# Engineering a minibinder against hydroxyisourate hydrolase

Target, hydroxyisourate hydrolase from Pseudomonadota: MPGISVHVVDVSRGLPARGMRVEVTRIEPDGTRRRVGGGEIGDGGLLDDGALGRGDGVIAGLYEVELAVGDWFRAQGVDVGQPAFQESIVYRFGHAVPAEHVHLPIKLSPWGVSVWRGH

Starting minibinder: NKRKKQQLNLIIFEIKELIRLIIRFRKLKKNGGSKKSKRKIKYLKAEIKYLAKDIVMDISWYLSSQ

This is the structural model for those sequences.
């Protein structure tokens, strides 16, 4: 199944990152950026974008996922400052085979982030 | 310790969500036959698959972090 899915959890409090804003863009060979999806993280920690999840607009290329981490922690009542150490997180990845699904599990705290490709 | 307890709480939240998705999957399969239902079932299968893999990874991390 094609598509891109994102799962974001706050490991500092043991909670899914519900409500965090996420943007997914494609970087064209000429450097042009095209938004291909995004939205908010849902109740279980999955990005709420069904179209992206099933592969609408997904072609081979370079992509970035951007997470609005600082705003999210402040909305949670966590004092992360302004700007936060991790105000936003940008993770660039390649997607060479459009028919394959890319799943990104993301674990974060106010001070760190881990991203892997989930198979 | 506090870190280990937080890891377990996260795993529990993920398992609860997985259960909700499996229940929804069963309901869609019982009532499904339309083109829309088949598409929803396919996407829900993928969500269940990836969340299950995330849970396994989180359990592995929990067991290896001590």
């Amino acid at each position: 199944m094609p598509g891109i899915s994102v799962h974001v959890v706050d490991v500092s409090r043991g909670l899914p990152a519900r409500g965090m804003r996420v943007e997914v863009t494609r970087i064209e060979p000429d450097g042009t950026r095209r938004r291909v999806g995004g939205g908010e993280i849902g109740d279980g920690g999955l990005l709420d974008d069904g179209a992206l999840g099933r592969g609408d607009g997904v072609i081979a290329g370079l992509y970035e996922v951007e997470l609005a981490v600082g705003d999210w922690f402040r909305a949670q009542g966590v004092d992360v400052g302004q700007p936060a150490f991790q105000e936003s997180i940008v993770y660039r990845f390649g997607h060479a085979v459009p028919a394959e699904h890319v799943h990104l599990p993301i674990k974060l705290s106010p001070w760190g982030v881990s991203v892997w490709r989930g198979h | 310790n506090k870190r280990k307890k937080q890891q377990l709480n996260l795993i529990i939240f993920e398992i609860k969500e997985l259960i909700r998705l499996i229940i929804r999957f069963r309901k869609l399969k019982k009532n499904g036959g339309s083109k829309k239902s088949k598409r929803k079932i396919k996407y829900l299968k993928a969500e269940i698959k990836y969340l299950a893999k995330d849970i396994v990874m989180d359990i592995s991390w929990y067991l290896s972090s001590q």

All structures and outcomes below were computed rather than measured, by predicting each complex and assessing its interface.

## 1. Q6A, R39I and E47N

In the binder's first helix, Q6 hydrogen-bonded to the backbone of target S12 and lay against target R13. In its second helix, R39 grazed target R54 and E47 rested on target L46. Applied together, Q6A, R39I and E47N yielded a binder predicted to be tighter, and were carried forward.

A6 and N47 kept the packing, I39 met target G55, and binder N9 gained a hydrogen bond to the backbone of target G14. That bond may have offset the one lost with Q6, but no single swap could be credited.

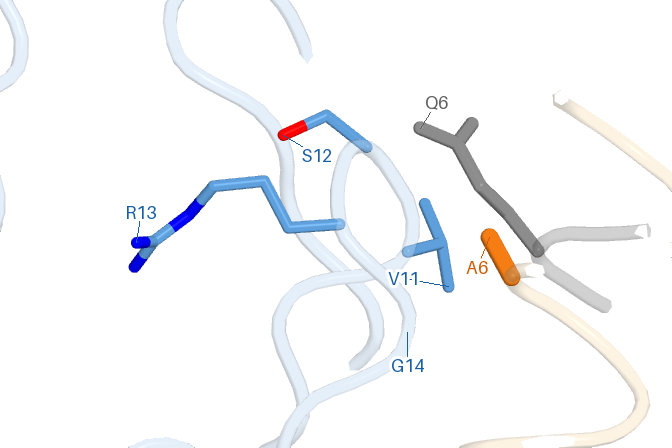
Q6A near target V11, S12, R13 and G14, with the old side chain gray, the new one orange and target residues blue. These views use one predicted model apiece and draw its polar contacts as dashes; the text follows the consensus of the predictions, so the two can differ.

## 2. I39R, A46I and M57H

Along the second helix, I39 touched target G55, A46 scarcely reached target H101, and M57 leaned on target W116. The combination of I39R, A46I and M57H was expected to improve binding and became the best design so far.

I46 spanned target M1 and H101, H57 stayed on target W116, and binder K42 and Y43 gained packing. The fuller fit plausibly outweighed any repulsion between the restored R39 and target R54.

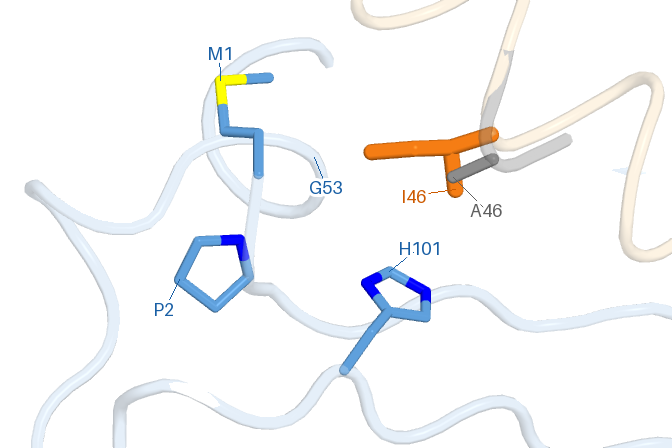
A46I beside target M1, P2, G53 and H101.

## 3. L21T and Y50F

L21, in the first helix, brushed target L46, while Y50, in the second, lay against target H101 and H103. Taken together, L21T and Y50F appeared in the prediction to disfavor binding strongly, and were dropped.

T21 had no stable partner, whereas F50 kept both histidines and also reached target H119. Losing the leucine's nonpolar surface or the tyrosine's hydroxyl may have mattered, but the contacts did not explain so large a decline.

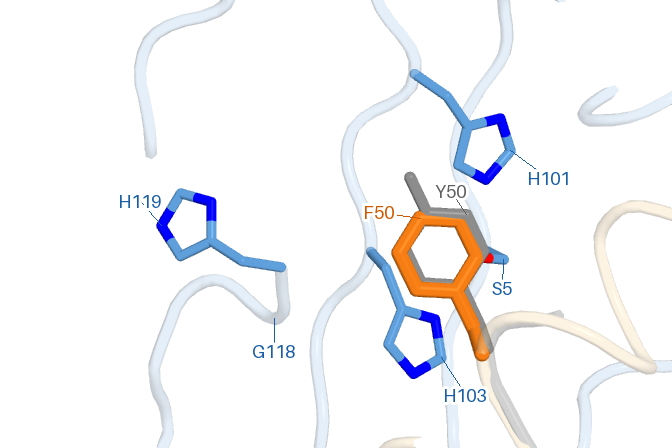
Y50F among target H101, H103 and H119.

## 4. L10F, Y43I and D54E

L10, in the first helix, sat against target V9 and G14. In the second, Y43 covered target G50, G53 and R54, and D54 hydrogen-bonded to target H7 and H103. Introducing L10F, Y43I and D54E yielded a far looser binder in the model, and the variant was discarded.

The binder could not be placed reliably, leaving no new contacts to interpret. Reshaping these well-fitted side chains together may have spoiled the match between the surfaces.

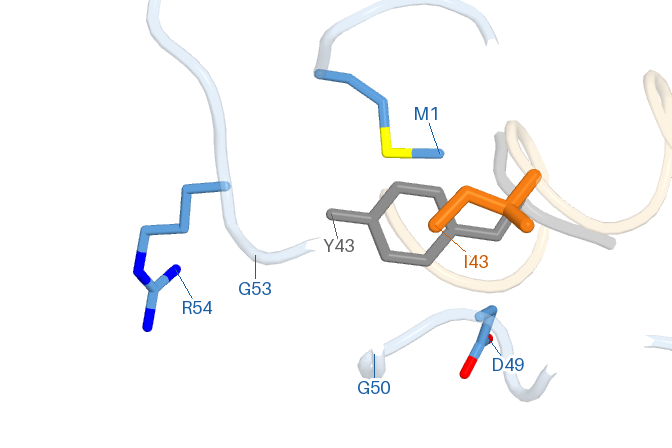
Y43I with target M1, G50, G53 and R54.

## 5. E14H, R39D and Y50T

E14, in the first helix, touched target H7, R39 stood near the likewise positive target R54, and Y50 contacted target H101 and H103. The swaps E14H, R39D and Y50T were expected to weaken binding greatly and were not kept.

No dependable binding arrangement emerged. Threonine is much too short to stand in for a tyrosine ring, which offered one possible cause, though the other swaps could have contributed.

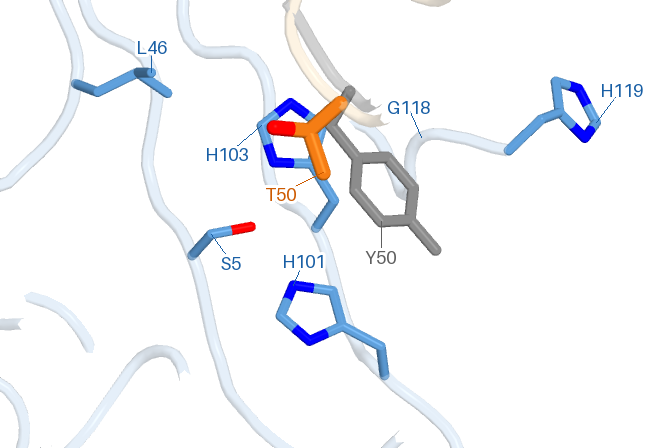
Y50T with target L46, H101, H103 and H119.

## 6. A6I, E14P and D58P

A6 rested on target R13 and E14 on target H7, while D58, in the second helix, formed a salt bridge with target K107. As a set, A6I, E14P and D58P appeared to disfavor predicted binding heavily and were rejected.

I6 still met target R13, but neither proline held a contact, and binder L10 slipped off target V9. Proline lacks the amide hydrogen needed for helical hydrogen bonding, so one in each helix probably distorted the scaffold.

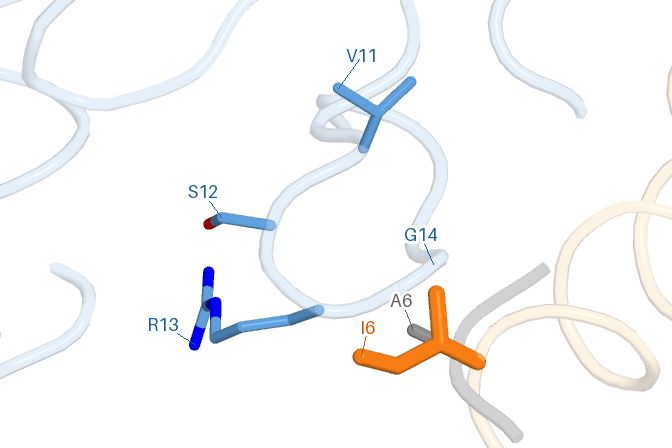
A6I beside target V11, S12, R13 and G14.

## 7. L51M and W61E

In the second helix, L51 only skimmed target H7, and W61 had no consistent partner. Applied to this binder, L51M and W61E yielded tighter computed binding, making this the best design so far.

M51 settled against target H7 and L46, and E61 formed a salt bridge with target K107. Methionine's flexible reach and glutamate's complementary charge each engaged an underused position, so either or both could have helped.

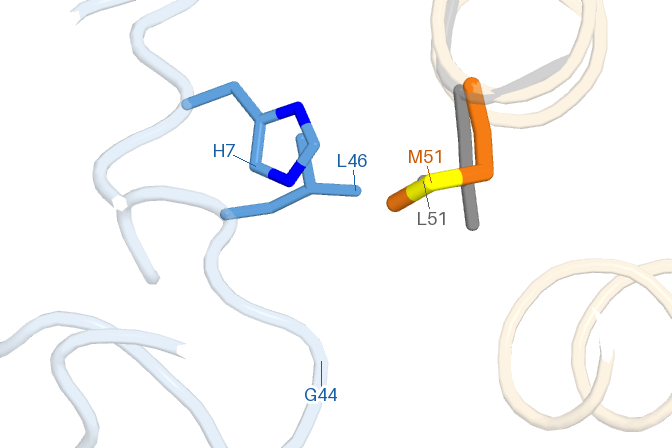
L51M near target H7, G44 and L46.

## 8. I46N, M51S and K53S

I46 contacted target M1 and H101, M51 contacted target H7 and L46, and nearby K53 hydrogen-bonded to the backbone of target H119. Together, I46N, M51S and K53S were expected to weaken binding sharply and were set aside.

The modelled complex was too uncertain to read. Small polar side chains probably removed much of the surface that the middle of the second helix had buried against the target.

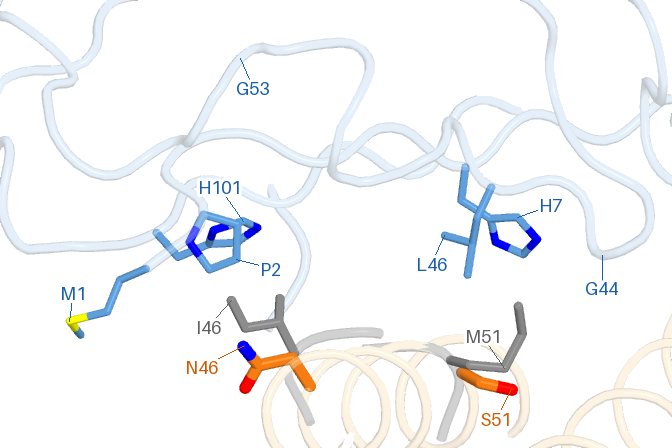
I46N and M51S with target M1, H7, L46 and H101.

## 9. F13H and D58S

F13, in the first helix, lay across target L15 and P16, and D58 paired with target K107. Taken as a pair, F13H and D58S appeared to favor binding in the model and were retained.

H13 kept the contact with target P16. Binder S58 and H57 both hydrogen-bonded to target K107, and N9 gained a bond to the backbone of target R13. With binder E61 already supplying a negative charge, neutral partners may have suited the lysine well enough.

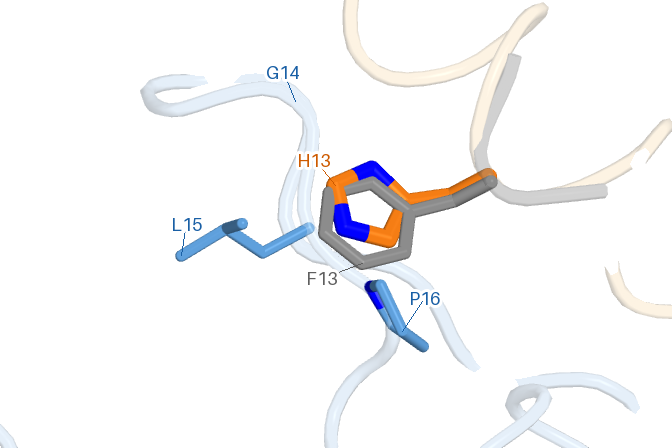
F13H beside target G14, L15 and P16.

## 10. N1S, N9R and N47L

N1, at the binder's tip, made no lasting contact. N9 hydrogen-bonded to the backbone of target R13 and G14, and N47 touched target L46. Adding N1S, N9R and N47L yielded a binder predicted to hold more tightly, which became the best design so far.

S1 remained unengaged, and R9 kept the bond to target R13 but only packed against target G14. L47 met target L46, now joined by binder E17 and L21, while K40 reached target R54. A better hydrophobic enclosure of the target leucine was a plausible cause, although no swap was tested alone.

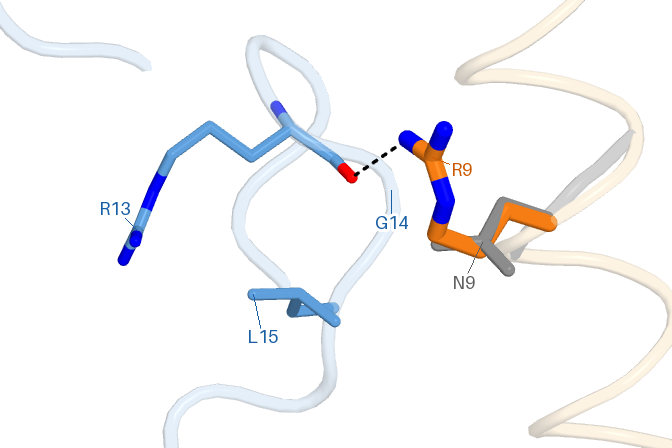
N9R near target R13, G14 and L15.

## 11. L10F, L21G and I46Y

L10 fitted against target V9 and G14, L21 against target L46, and I46 against target M1 and H101. The variant with L10F, L21G and I46Y was expected to bind far more weakly and was abandoned.

F10 retained the packing but lost leucine's backbone hydrogen bond to target G14. G21 lost its contact, and Y46 no longer reached target H101. These losses, with glycine's tendency to destabilize helices, may have added up.

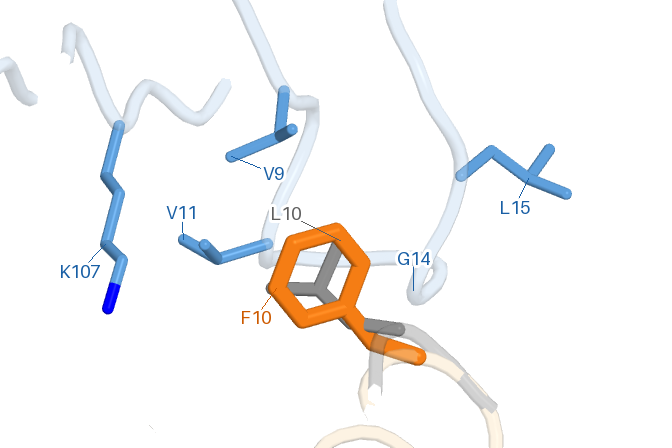
L10F among target V9, V11, G14 and L15.

## 12. L10H, E17K and D54N

L10 touched target V9 and G14, E17 farther along that helix touched target G44 and L46, and D54 hydrogen-bonded to target H7 and H103. In combination, L10H, E17K and D54N appeared to disfavor modelled binding severely and were not adopted.

The prediction gave no trustworthy placement. A polar ring beside valine, a reversed charge and a neutralized partner for the histidines were all possible causes.

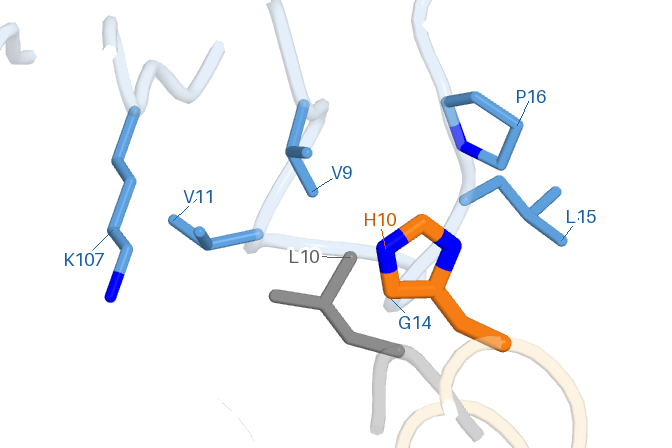
L10H with target V9, G14, L15 and P16.

## 13. R9K, L10W and E61M

R9 bonded to the backbone of target R13, L10 rested on target V9 and G14, and E61 paired with target K107. Applying R9K, L10W and E61M yielded a much looser predicted complex, so the best design so far stood.

W10 extended to target V11 and K107, but K9 lost the hydrogen bond and M61 could only pack against target K107. Binder H57 also lost its bond to that lysine. The added bulk apparently did not compensate for the missing polar interactions.

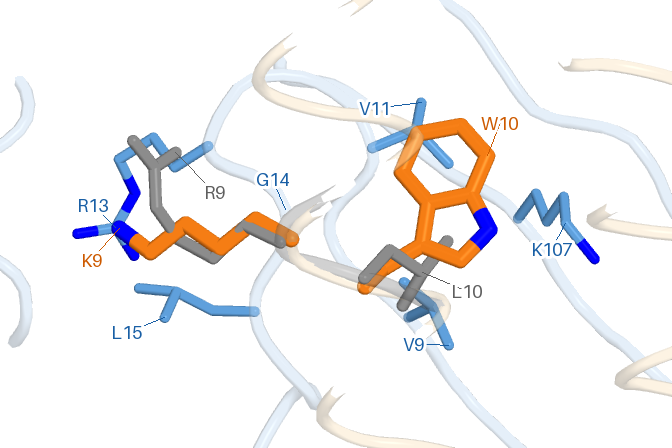
L10W and R9K near target V9, V11, R13, G14 and K107.

## 14. E14P, R39Y and K42G

E14 contacted target H7, and K42, in the second helix, contacted target M1. R39 by now hydrogen-bonded to the backbone of target R54 and formed a salt bridge with target D56. E14P, R39Y and K42G were expected to weaken binding markedly and were discarded.

P14 lost its contact, while Y39 and G42 merely grazed target R54 and M1, respectively. As in variant 6, proline probably disturbed the first helix, and here glycine may also have loosened the second.

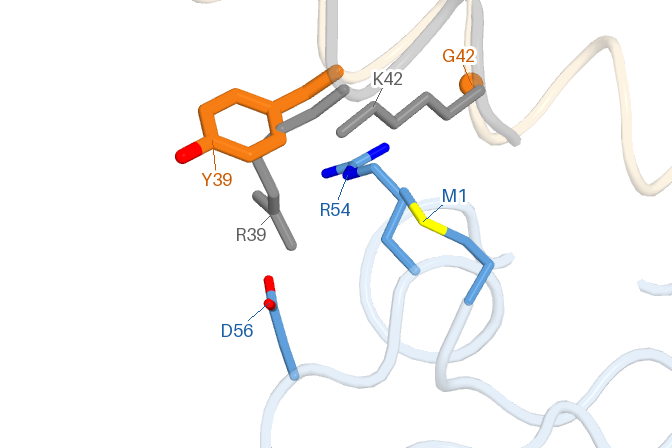
R39Y and K42G beside target M1, R54 and D56.

## 15. R39M and E61D

R39 engaged target R54 and D56, and E61 formed its salt bridge with target K107. Taken on their own, R39M and E61D appeared neutral for predicted binding, and the best design so far was unchanged.

M39 only brushed target M1 and R54, while D61 preserved the salt bridge. The shorter acid seemed adequate, and arginine's favorable contacts may have been partly cancelled by repulsion from target R54.

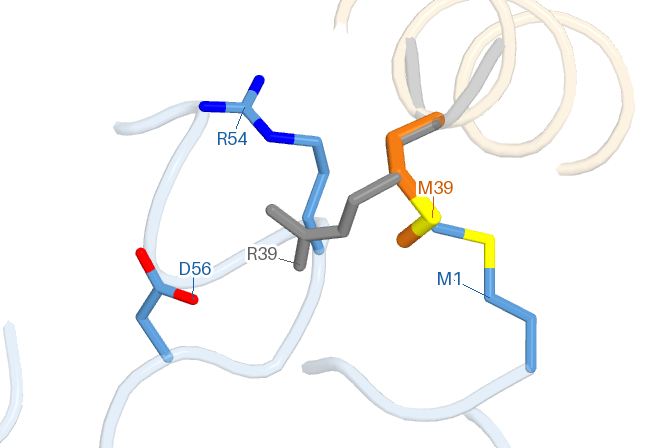
R39M near target M1, R54 and D56.

## 16. L10Y and Y50I

L10 lay on target V9 and G14, and Y50 by now spread over target H101, H103, G118 and H119. Applied to this design, L10Y and Y50I yielded a binder computed to be far looser, which was dropped.

Y10 added contacts with target V11 and K107, but I50 reached only target H103, and binder K53 lost its bond to target H119. The compact isoleucine probably could not cover the ring's footprint, and bulk at position 10 may have shifted the binder.

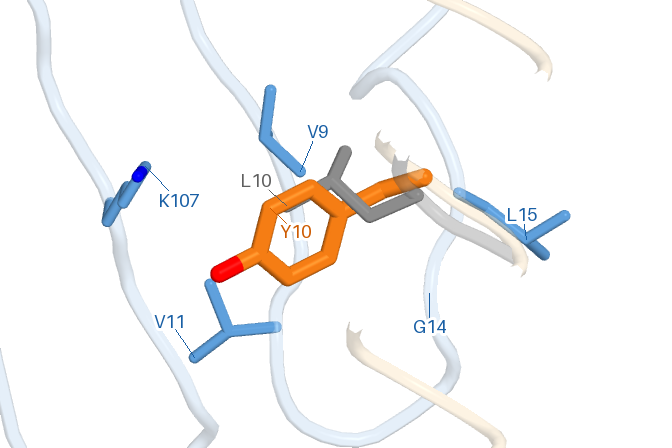
L10Y among target V9, V11, G14 and K107.

## 17. E14S and K40L

E14 leaned on target H7, and K40, in the second helix, on target R54. E14S and K40L were expected to weaken binding, though not drastically, and were left behind.

Both new side chains made only glancing contact, and binder H13 and L21 drew away from target L15 and L46, respectively. The longer original side chains likely helped by spanning the gap to the target.

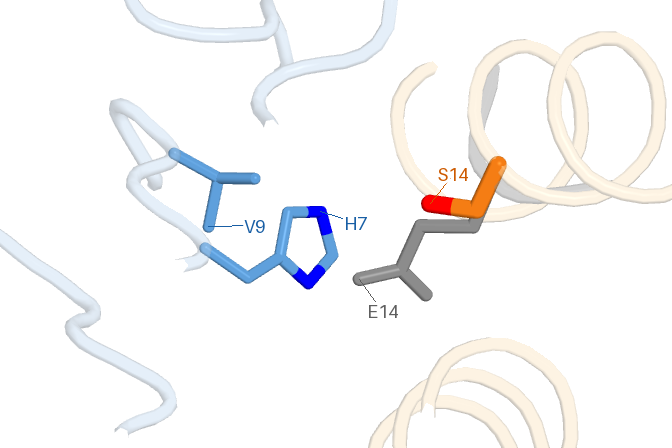
E14S beside target H7 and V9.

## 18. L21N, Y50I and D54E

L21 touched target L46, Y50 covered target H101, H103, G118 and H119, and D54 hydrogen-bonded to target H7 and H103. Collectively, L21N, Y50I and D54E appeared to disfavor computed binding strongly and were rejected.

N21 disengaged, and I50 kept only target H103 and H119. Because E54 preserved the hydrogen bonds, lost packing seemed the likelier cause, though a cost from the longer acid could not be excluded.

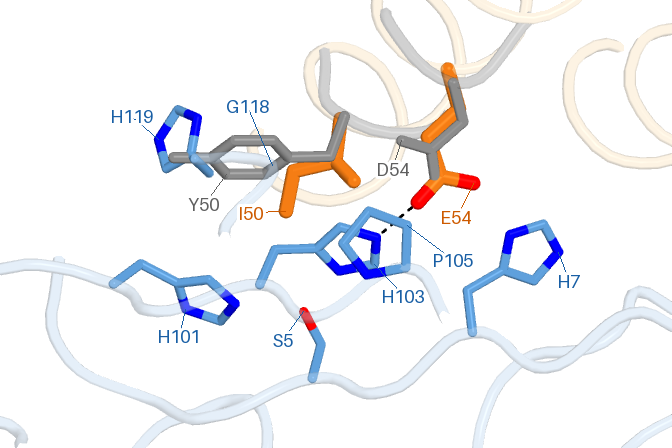
D54E and Y50I near target H7, H101, H103, P105 and H119.

## 19. H13M, K40E and Y50L

H13 rested on target L15 and P16, K40 on target R54, and Y50 on the target's histidine-rich patch. Introducing H13M, K40E and Y50L yielded a much looser binder in the prediction, and the swaps were not kept.

E40 gained a salt bridge with target R54, but M13 lost target L15, and L50 lost target H101 and G118. The new charge pair apparently could not make up for the reduced packing.

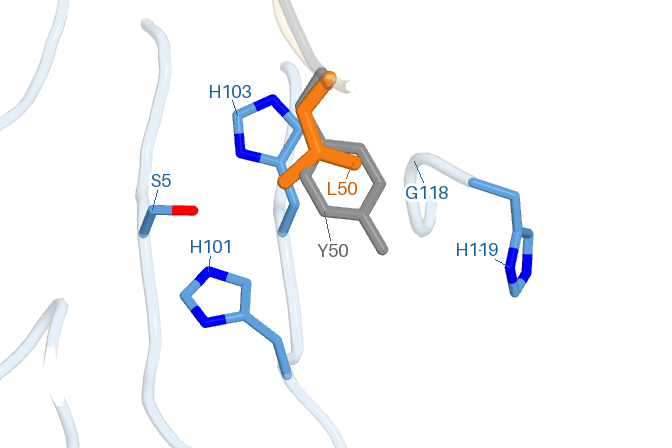
Y50L among target H101, H103, G118 and H119.

## The resulting design

Variant 10 was the overall best, with a confidently modelled interface and far better predicted binding than the start. It carried N1S, Q6A, N9R, F13H, A46I, E47L, L51M, M57H, D58S and W61E.

Final minibinder: SKRKKAQLRLIIHEIKELIRLIIRFRKLKKNGGSKKSKRKIKYLKILIKYMAKDIVHSISEYLSSQ

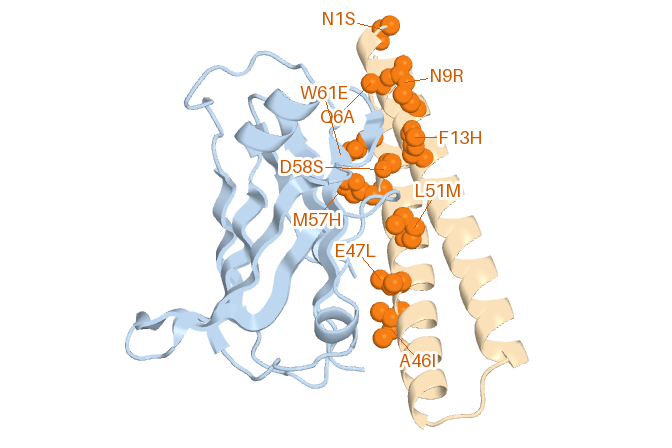
The final complex, with the target pale blue, the binder pale orange and side chains that differ from the start as orange spheres.

## What this target wants from a binder

Because the swaps came in groups, preferences at single positions remained inferences. On the first helix, the predictions favored leucine at position 10 against target V9 and G14, flanked by a hydrogen-bond donor at 9 for the target backbone and histidine at 13 over target P16. Glutamate at 14 supplied the reach to target H7.

Across the middle, they favored nonpolar side chains: binder L21, L47 and M51 around target L46, and binder I46 against target M1 and H101. Tyrosine at 43 covered target G53 and R54. The target's histidines were best served by tyrosine at 50, lysine at 53 and aspartate at 54. Around target K107, the favored arrangement was an acid at 61 with hydrogen-bonding partners at 57 and 58. Position 39 seemed comparatively tolerant.

The predictions disfavored every variant that put proline or glycine into a helix, placed a ring at position 10, shortened L21, or replaced Y50 or D54, even conservatively. They favored designs that added packing and polar partners while leaving these central residues intact.